# Nanobody mutations at a loop-rich site on superoxide reductase

This site on a bacterial superoxide reductase poses a problem of mixed chemistry. Its loops and neighbouring strands set acidic side chains among amides, prolines and exposed backbone, so a binder must replace the water around polar groups while also covering small nonpolar patches. All structures and binding outcomes here are computed predictions, with no assay behind them.

Target: MPDRRTFLKSSFAAAAAALMGTGSAEAADSSLLGSVVYTAEHPGKWTQKEGSHAPVITVEGNTVKVQTNHPMTEKHFVVRHTLVLADGVVQGSRTFNAGDPEAVSTYELPEGYTGVVIATSFCNLHDLWLTETRI

Starting nanobody: QVQLVETGGGSVQAGDSLTLSCAASERTDSFYRLGWYRQVPGKEREPVAALWAEAPGPNYADSVEGRFTISRDNAKNTMYLRMSSLKPEDTAVYYCAALRLPNPGSFKEYWGQGTQVTVSS

Backbone model:
Amino acid sequence: MPDRRTFLKSSFAAAAAALMGTGSAEAADSSLLGSVVYTAEHPGKWTQKEGSHAPVITVEGNTVKVQTNHPMTEKHFVVRHTLVLADGVVQGSRTFNAGDPEAVSTYELPEGYTGVVIATSFCNLHDLWLTETRI
Amino acid sequence: QVQLVETGGGSVQAGDSLTLSCAASERTDSFYRLGWYRQVPGKEREPVAALWAEAPGPNYADSVEGRFTISRDNAKNTMYLRMSSLKPEDTAVYYCAALRLPNPGSFKEYWGQGTQVTVSS
Repeated sequence: MPDRRTFLKSSFAAAAAALMGTGSAEAADSSLLGSVVYTAEHPGKWTQKEGSHAPVITVEGNTVKVQTNHPMTEKHFVVRHTLVLADGVVQGSRTFNAGDPEAVSTYELPEGYTGVVIATSFCNLHDLWLTETRI
Repeated sequence: QVQLVETGGGSVQAGDSLTLSCAASERTDSFYRLGWYRQVPGKEREPVAALWAEAPGPNYADSVEGRFTISRDNAKNTMYLRMSSLKPEDTAVYYCAALRLPNPGSFKEYWGQGTQVTVSS
């Protein structure tokens, strides 16, 4: 049986690939993306909010930085980041305060890690966004 | 192309005030975010204060709230950090930074060279 890392990596990568190059039929087959969870490529009802809501992943050596370029106010802020690796392994998370000067979090990867890296970014008004990259 | 130059750093006593300036080579209202960061040697650079194009007011790190004020003068293309009630733990190199969002899923940051602030007890 595949372990949890293999399962999430396979499932998530397949879903992302199906949505990236598709017309209406493949969009209908992925009912959560662009309707419950959002990406820069599939903003759904949040069109034109991609730049301020989709997290940006930067990888430098063994360190991953997740940045959401969004204002942080009492009524409208980025609540939380989560970093998820292959097989659904949560590497870490950061919960923000509304007054924090920025929504940026940093994580250390397991030594020698290769594979998918998924950042999630939850806005209290504009829902859950994610970005995927592969190392 | 975008240049940021900090001035106003120096050595002061605990309880004193200083104002840092950040002169930009482009209009300060052309950036999505303007901010101040600080770095103690051997530690990660940390955010201090920020102004956002789409927010009504600034944000501050908890450690400086009530003591520091960020502001800007768009006519002079200059951002400021007024620091009052300074403490020895405010000793750091202070950097100004500006941010643009050219495309979804990306950003571009511009950084100054830094100015030293030293607070003696």

Numbering is sequential along each chain and follows no antibody scheme. Mutations are always in the binder, and each variant is built on the running best and compared with it.

In the starting model, binder Arg33 and Tyr37 engage target Glu102, while binder Trp52 lies against target Asn69, His70 and Pro71. The binder's third antigen-binding loop, CDR3, reaches target Glu50, Val56, Gln67 and Asn69.

## 1. Y32R/A55N

Tyr32 in CDR1 hydrogen-bonds to the backbone of target Asn69, and Ala55 in CDR2 rests against target Pro71. Y32R/A55N leaves the nanobody a stronger predicted binder and becomes the running best.

Arg32 now lies against target Pro71, while Asn55 hydrogen-bonds to the backbone of target Met72 and touches Thr73. Binder Trp52 also gains a backbone bond with target Pro101. An amide plausibly suits this exposed backbone better than a methyl group, but the two mutations cannot be credited separately here.

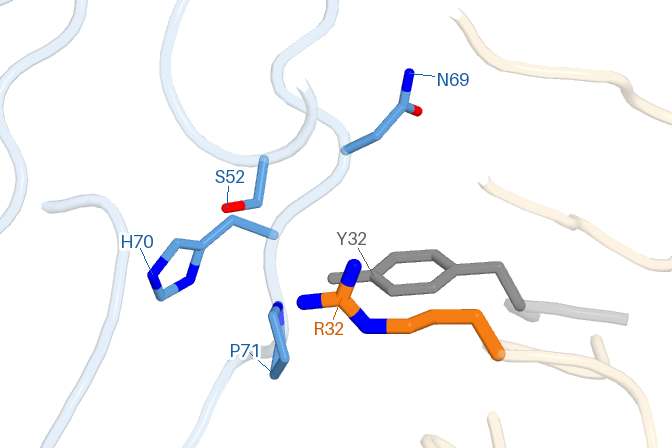
Y32R beside target Ser52, Asn69, His70 and Pro71, with the old side chain gray, the new one orange and target residues blue. Only one of the repeated predictions is pictured each time, with dashes for its possible hydrogen bonds; the text counts only contacts that most of the models share.

## 2. R32K/E54I

Arg32 and the CDR2 residue Glu54 both contact target Pro71. With R32K/E54I, the binder is expected to bind much less strongly, and the pair is discarded.

The model cannot place this variant reliably. Lysine lacks arginine's flat guanidinium group, and isoleucine is branched and uncharged, so either might disturb the fit around the proline.

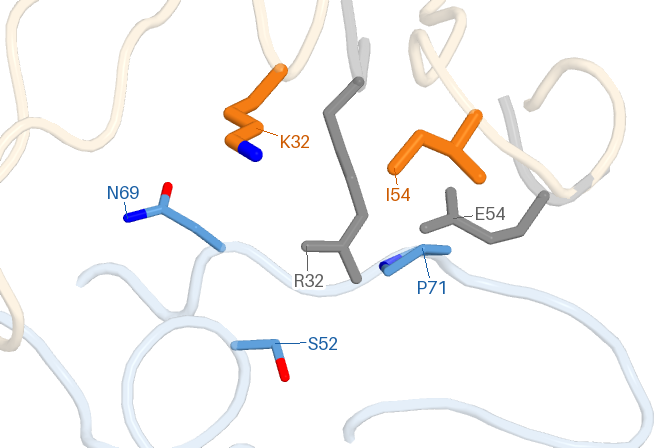
R32K/E54I with target Ser52, Asn69 and Pro71.

## 3. R33K/F107E

Arg33 in CDR1 forms a salt bridge with target Glu102, and Phe107 in CDR3 covers target Val56 and Asn69. In prediction, R33K/F107E falls far short of the running best, which is retained.

No dependable pose emerges. Lysine keeps the charge but may miss arginine's hydrogen-bonding geometry, while glutamate puts a charge where a ring met nonpolar surface.

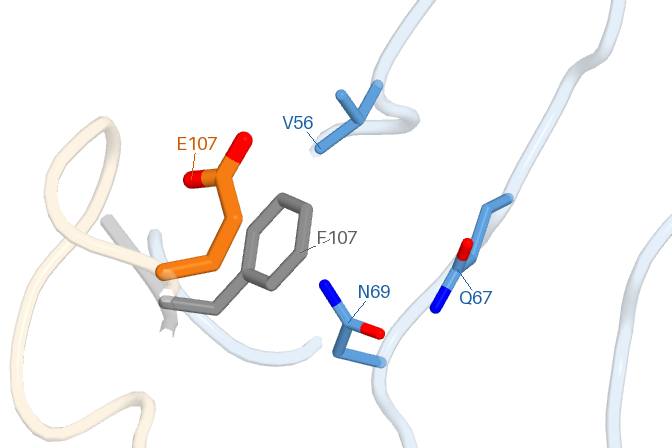
F107E with target Val56, Gln67 and Asn69.

## 4. N55D/L99R

Asn55 bonds to the backbone of target Met72 and touches Thr73, while Leu99 in CDR3 leans on target Asn69. After N55D/L99R, the binder is predicted to bind far more loosely, so neither is kept.

The binding mode is unresolved. Aspartate cannot donate a hydrogen bond as asparagine can, and arginine may be hard to accommodate in leucine's place. Either could be responsible.

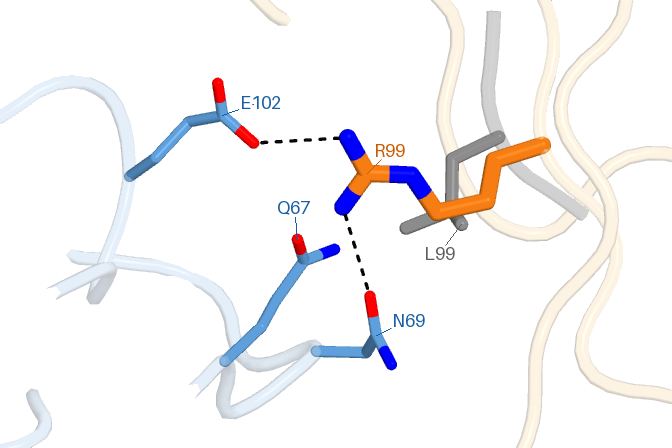
L99R with target Gln67, Asn69 and Glu102.

## 5. A50R

Ala50 in CDR2 sits against target Pro101. Predicted binding of the A50R variant is severely impaired, and alanine stays.

The complex no longer settles into a trustworthy pose. Although target Asp100 and Glu102 offer negative charge nearby, a space that fits a methyl group probably has no room for arginine.

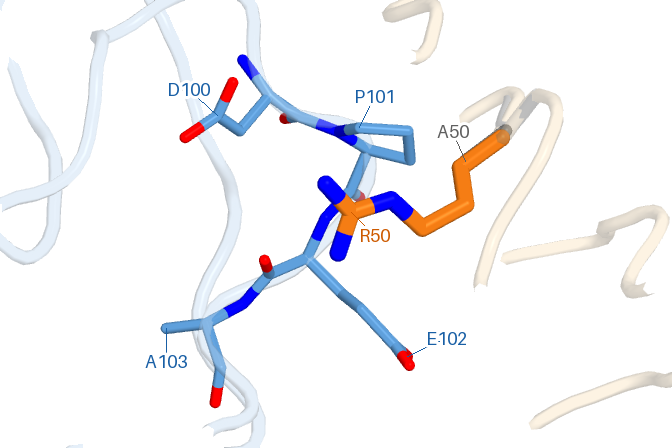
A50R laid onto the earlier design's pose, with target Asp100, Pro101, Glu102 and Ala103.

## 6. G105Y

Gly105 in CDR3 only grazes target Glu50 and Gly51. G105Y yields a stronger binder in the model and is carried forward.

Tyr105 lies against target Gln48 and Glu50, and neighbouring binder Pro104 gains a main-chain hydrogen bond with target Gly51. The ring probably covers surface that glycine leaves open, and replacing a flexible residue may also steady the loop.

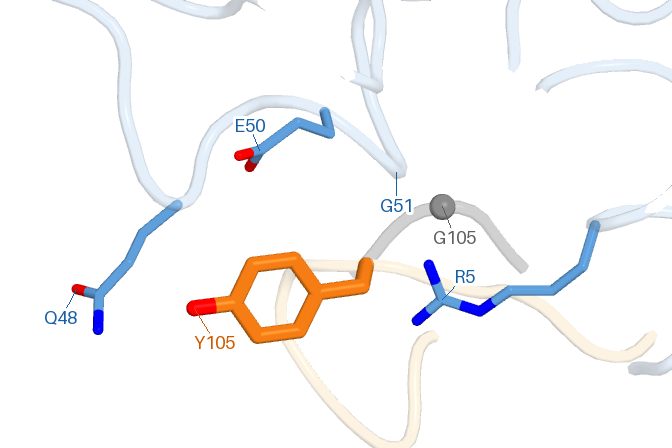
G105Y with target Arg5, Gln48, Glu50 and Gly51.

## 7. P104S/Y105R

Pro104 touches target Gln48 and bonds to the Gly51 backbone, while Tyr105 covers target Gln48 and Glu50. Edited by P104S/Y105R, the binder is expected to bind much less strongly, and the running best stands.

Ser104 merely brushes target Glu50 and Gly51, and Arg105 forms a salt bridge with target Glu41. Binder Arg32 also loses target Pro71. The new ion pair apparently cannot compensate for the lost packing and backbone bond.

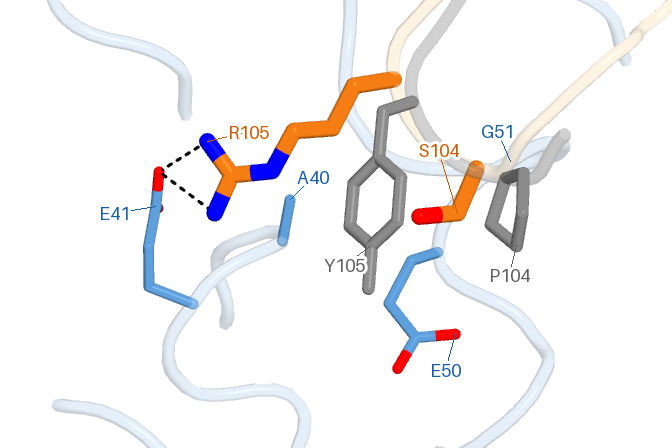
P104S/Y105R with target Ala40, Glu41, Glu50 and Gly51, the old binder laid onto the new pose.

## 8. R32Y

Arg32 rests against target Pro71, and R32Y restores the starting residue. The variant underperforms the running best in prediction and is set aside.

Tyr32 also contacts target Pro71. Binder Asn59 trades a backbone bond with target Ala98 for one with Gly99, and binder Pro47 loses target Val104. Arginine is favored in this background, but these small shifts do not clearly explain why.

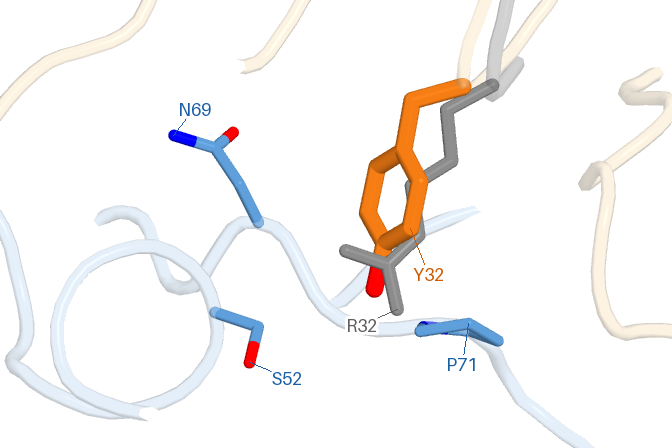
R32Y with target Ser52, Asn69 and Pro71.

## 9. R32Y/K108T

Arg32 contacts target Pro71, whereas Lys108 in CDR3 has no lasting partner on the target. After R32Y/K108T, the modelled binder likely binds more loosely, and the pair is dropped.

Tyr32 now touches target Asn69 and bonds to its backbone, binder Glu54 loses target Pro71, and Thr108 remains unengaged. R32Y alone is also unfavorable, so threonine evidently offers no rescue.

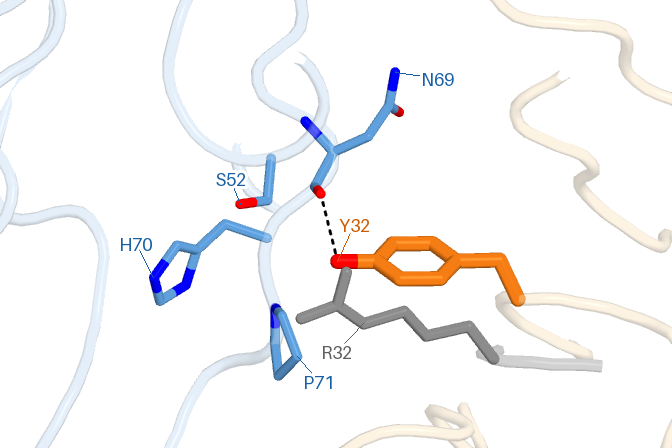
R32Y with target Ser52, Asn69, His70 and Pro71.

## 10. W52F/E54I

Trp52 in CDR2 spans target Asn69, His70 and Pro71 and hydrogen-bonds to the Pro101 backbone, while Glu54 touches target Pro71. Computed binding of the W52F/E54I variant is greatly impaired, and it is not adopted.

No reliable pose is found. Phenylalanine is smaller than tryptophan and lacks its ring NH donor. However, E54I also appears in variant 2, so it could account for both results.

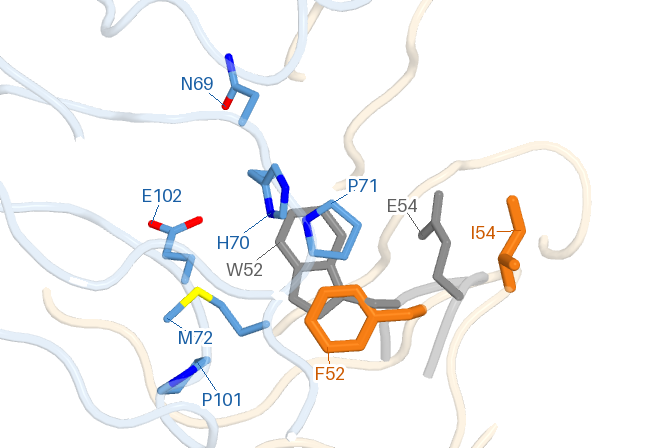
W52F/E54I laid onto the earlier design's pose, with target Asn69 to Met72, Pro101 and Glu102.

## 11. N55Y/Y105F

Asn55 engages the target Met72 backbone and Thr73, and Tyr105 lies against target Gln48 and Glu50. N55Y/Y105F leaves a far weaker predicted binder, so both existing residues stay.

The variant's placement is uncertain. A bulky ring at position 55 may disrupt the backbone bond, which seems a larger disturbance than removing the hydroxyl at 105, though neither is tested alone.

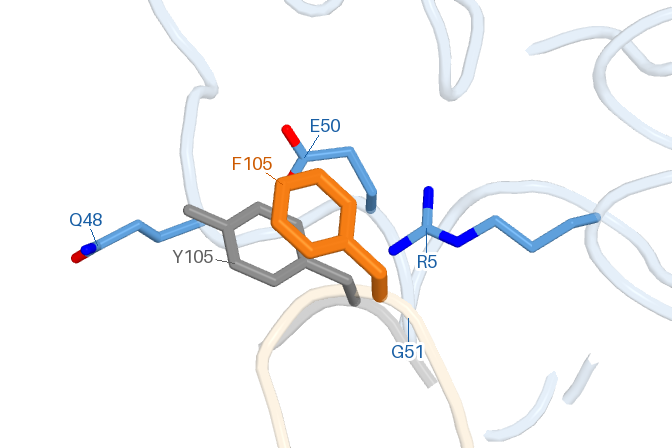
Y105F laid onto the earlier design's pose, with target Arg5, Gln48, Glu50 and Gly51.

## 12. P104V

Pro104 contacts target Gln48 and shares a main-chain hydrogen bond with target Gly51. With P104V, the binder is expected to bind less strongly, and proline is retained.

Val104 preserves both interactions, but binder Tyr105 loses target Gln48 and binder Leu101 loses target Ser52. Proline's restricted backbone may help to position its neighbours in the loop.

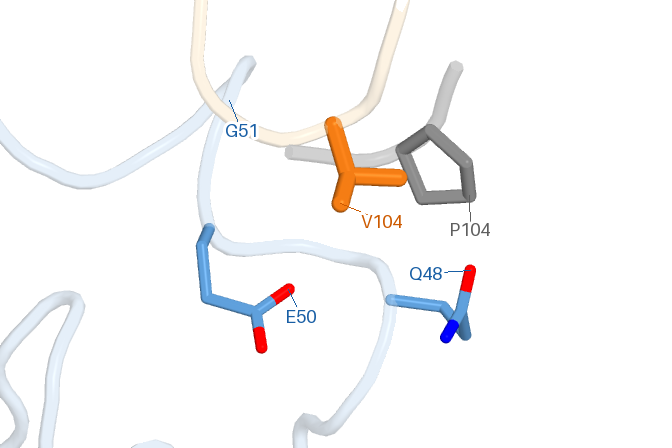
P104V with target Gln48, Glu50 and Gly51.

## 13. R33S

Arg33 pairs with the carboxylate of target Glu102. Assessed computationally, R33S performs far below the running best and is rejected.

The model finds no convincing pose. Serine is too short and lacks the charge to replace arginine, and this single mutation suggests that the salt bridge anchors the interface.

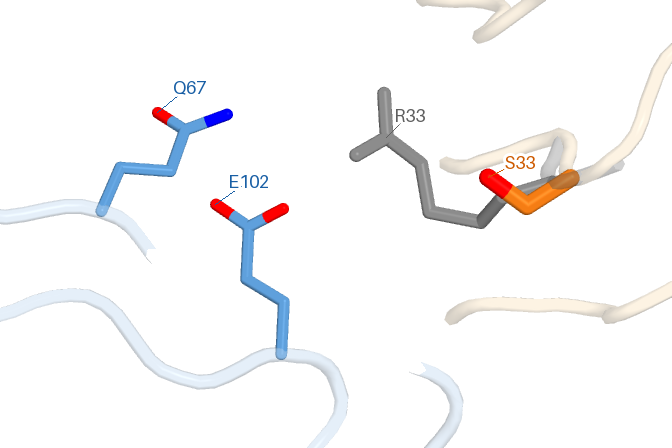
R33S laid onto the earlier design's pose, with target Gln67 and Glu102.

## 14. Y105I/F107G

Tyr105 covers target Gln48 and Glu50, and Phe107 covers target Val56 and Asn69. After Y105I/F107G, predicted binding is much looser, and the running best is unchanged.

Ile105 touches target Ala40 instead, while Gly107 hardly reaches target Asn69. Removing both rings probably strips CDR3 of much of its contact surface, although their separate shares are unknown.

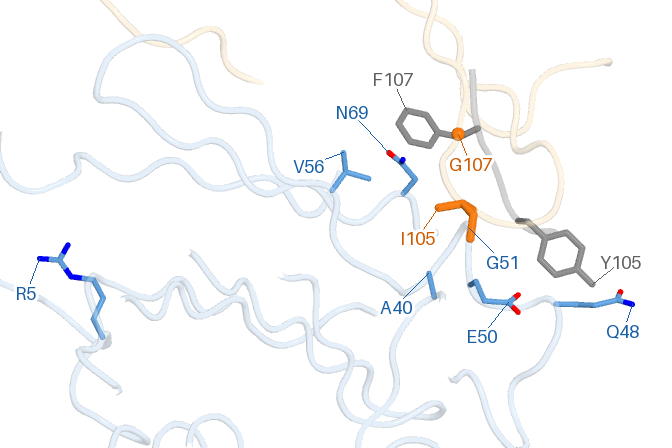
Y105I/F107G with target Arg5, Ala40, Gln48, Glu50, Gly51, Val56 and Asn69.

## 15. R33S/N59T

Arg33 pairs with target Glu102. Asn59 in CDR2 bonds to the backbone of target Met72, Ala98 and Asp100 and lies against Gly99 and Asp100. The R33S/N59T variant is heavily impaired in predicted binding and is discarded.

Its pose is undetermined. Threonine may not reproduce the amide's bonds, but R33S alone has the same effect, so little can be concluded about position 59.

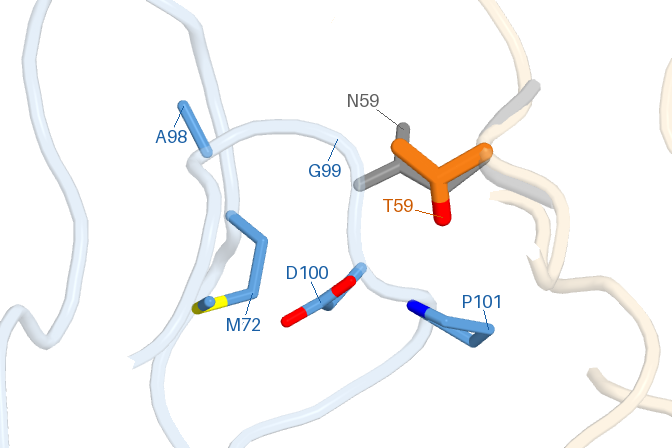
N59T laid onto the earlier design's pose, with target Met72 and Ala98 to Pro101.

## 16. R32Y/L101A

Arg32 contacts target Pro71, and Leu101 in CDR3 contacts target Ser52. R32Y/L101A makes the nanobody a stronger predicted binder and becomes the running best.

Tyr32 keeps the contact with target Pro71, while Ala101 makes no persistent contact. Binder Phe107 shifts from target Val56 to Gly51 and Ser52. Since R32Y alone is unfavorable on the same background, the gain points to L101A, at least alongside Tyr32. Trimming the leucine may let the Phe107 ring settle into a better position.

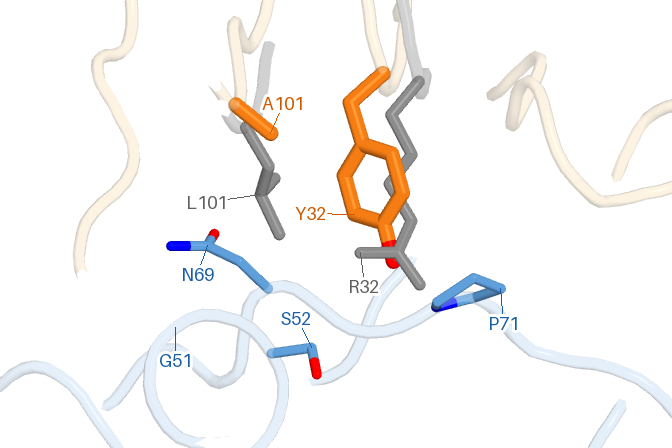
R32Y/L101A with target Gly51, Ser52, Asn69 and Pro71.

## 17. N55R/Y105N

Asn55 engages the target Met72 backbone and Thr73, while Tyr105 rests on target Gln48 and Glu50. Carrying N55R/Y105N, the binder is expected to bind less strongly, and the pair is not kept.

Arg55 preserves the asparagine's contacts. Asn105 hydrogen-bonds to target Glu50 and the Gly51 backbone but does not reach Gln48. These exposed bonds may be worth less than the ring's coverage, though a cost from the flexible arginine cannot be excluded.

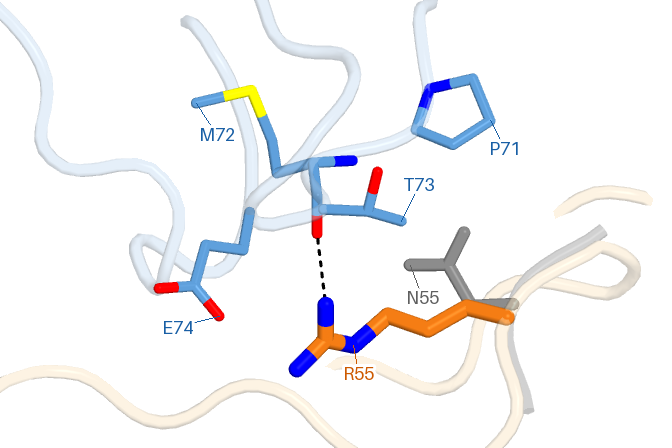
N55R with target Pro71, Met72, Thr73 and Glu74.

## 18. R100E

Arg100 in CDR3 has no stable contact with the target. In prediction, R100E performs about like the running best, which stays in place.

Glu100 is equally unengaged, probably explaining why reversing the charge matters so little.

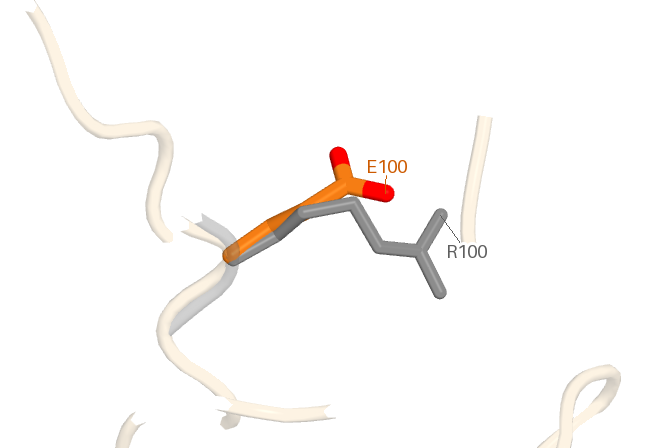
R100E, with no target residue close enough to be drawn.

## The best design and what the target favors

The best design is variant 16, which differs from the start by A55N/L101A/G105Y, with position 32 back at tyrosine. It is predicted to bind far better than the starting nanobody, and its interface is modelled with confidence.

Final nanobody: QVQLVETGGGSVQAGDSLTLSCAASERTDSFYRLGWYRQVPGKEREPVAALWAENPGPNYADSVEGRFTISRDNAKNTMYLRMSSLKPEDTAVYYCAALRAPNPYSFKEYWGQGTQVTVSS

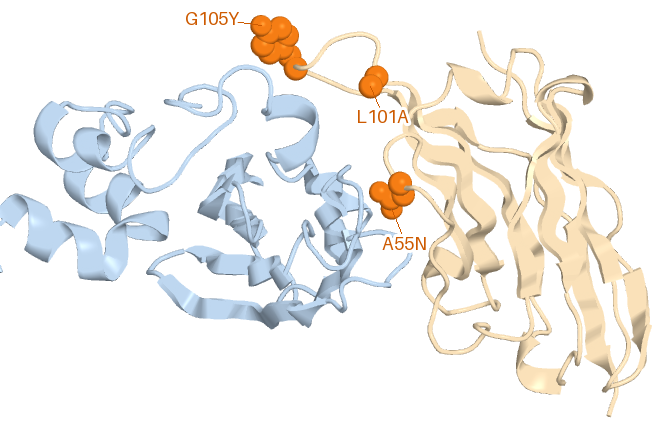
The whole final complex, with the target pale blue, the binder pale orange and side chains that differ from the start as orange spheres.

The predictions favor a binder that meets target Glu102 with Arg33, supported by a hydrogen bond from Tyr37, and meets target Pro101 with a small residue such as Ala50. Around target Pro71, the favored arrangement combines binder Trp52 and Glu54 with the amides of Asn55 and Asn59, which bond to exposed target backbone. Evidence for these CDR2 residues comes only from contacts and paired mutations. The preference at binder position 32 appears to depend on the rest of the design.

In CDR3, the predictions favor Pro104 and an aromatic Tyr105 against target Gln48 to Gly51, and Phe107 against target Gly51, Ser52 and Asn69, with a small residue at binder position 101. They disfavor removing Arg33, crowding position 50, replacing Pro104, or stripping the CDR3 rings. Added positive charge is no general remedy on this acidic surface, where the modelled gains appear to owe more to close fit and backbone hydrogen bonds.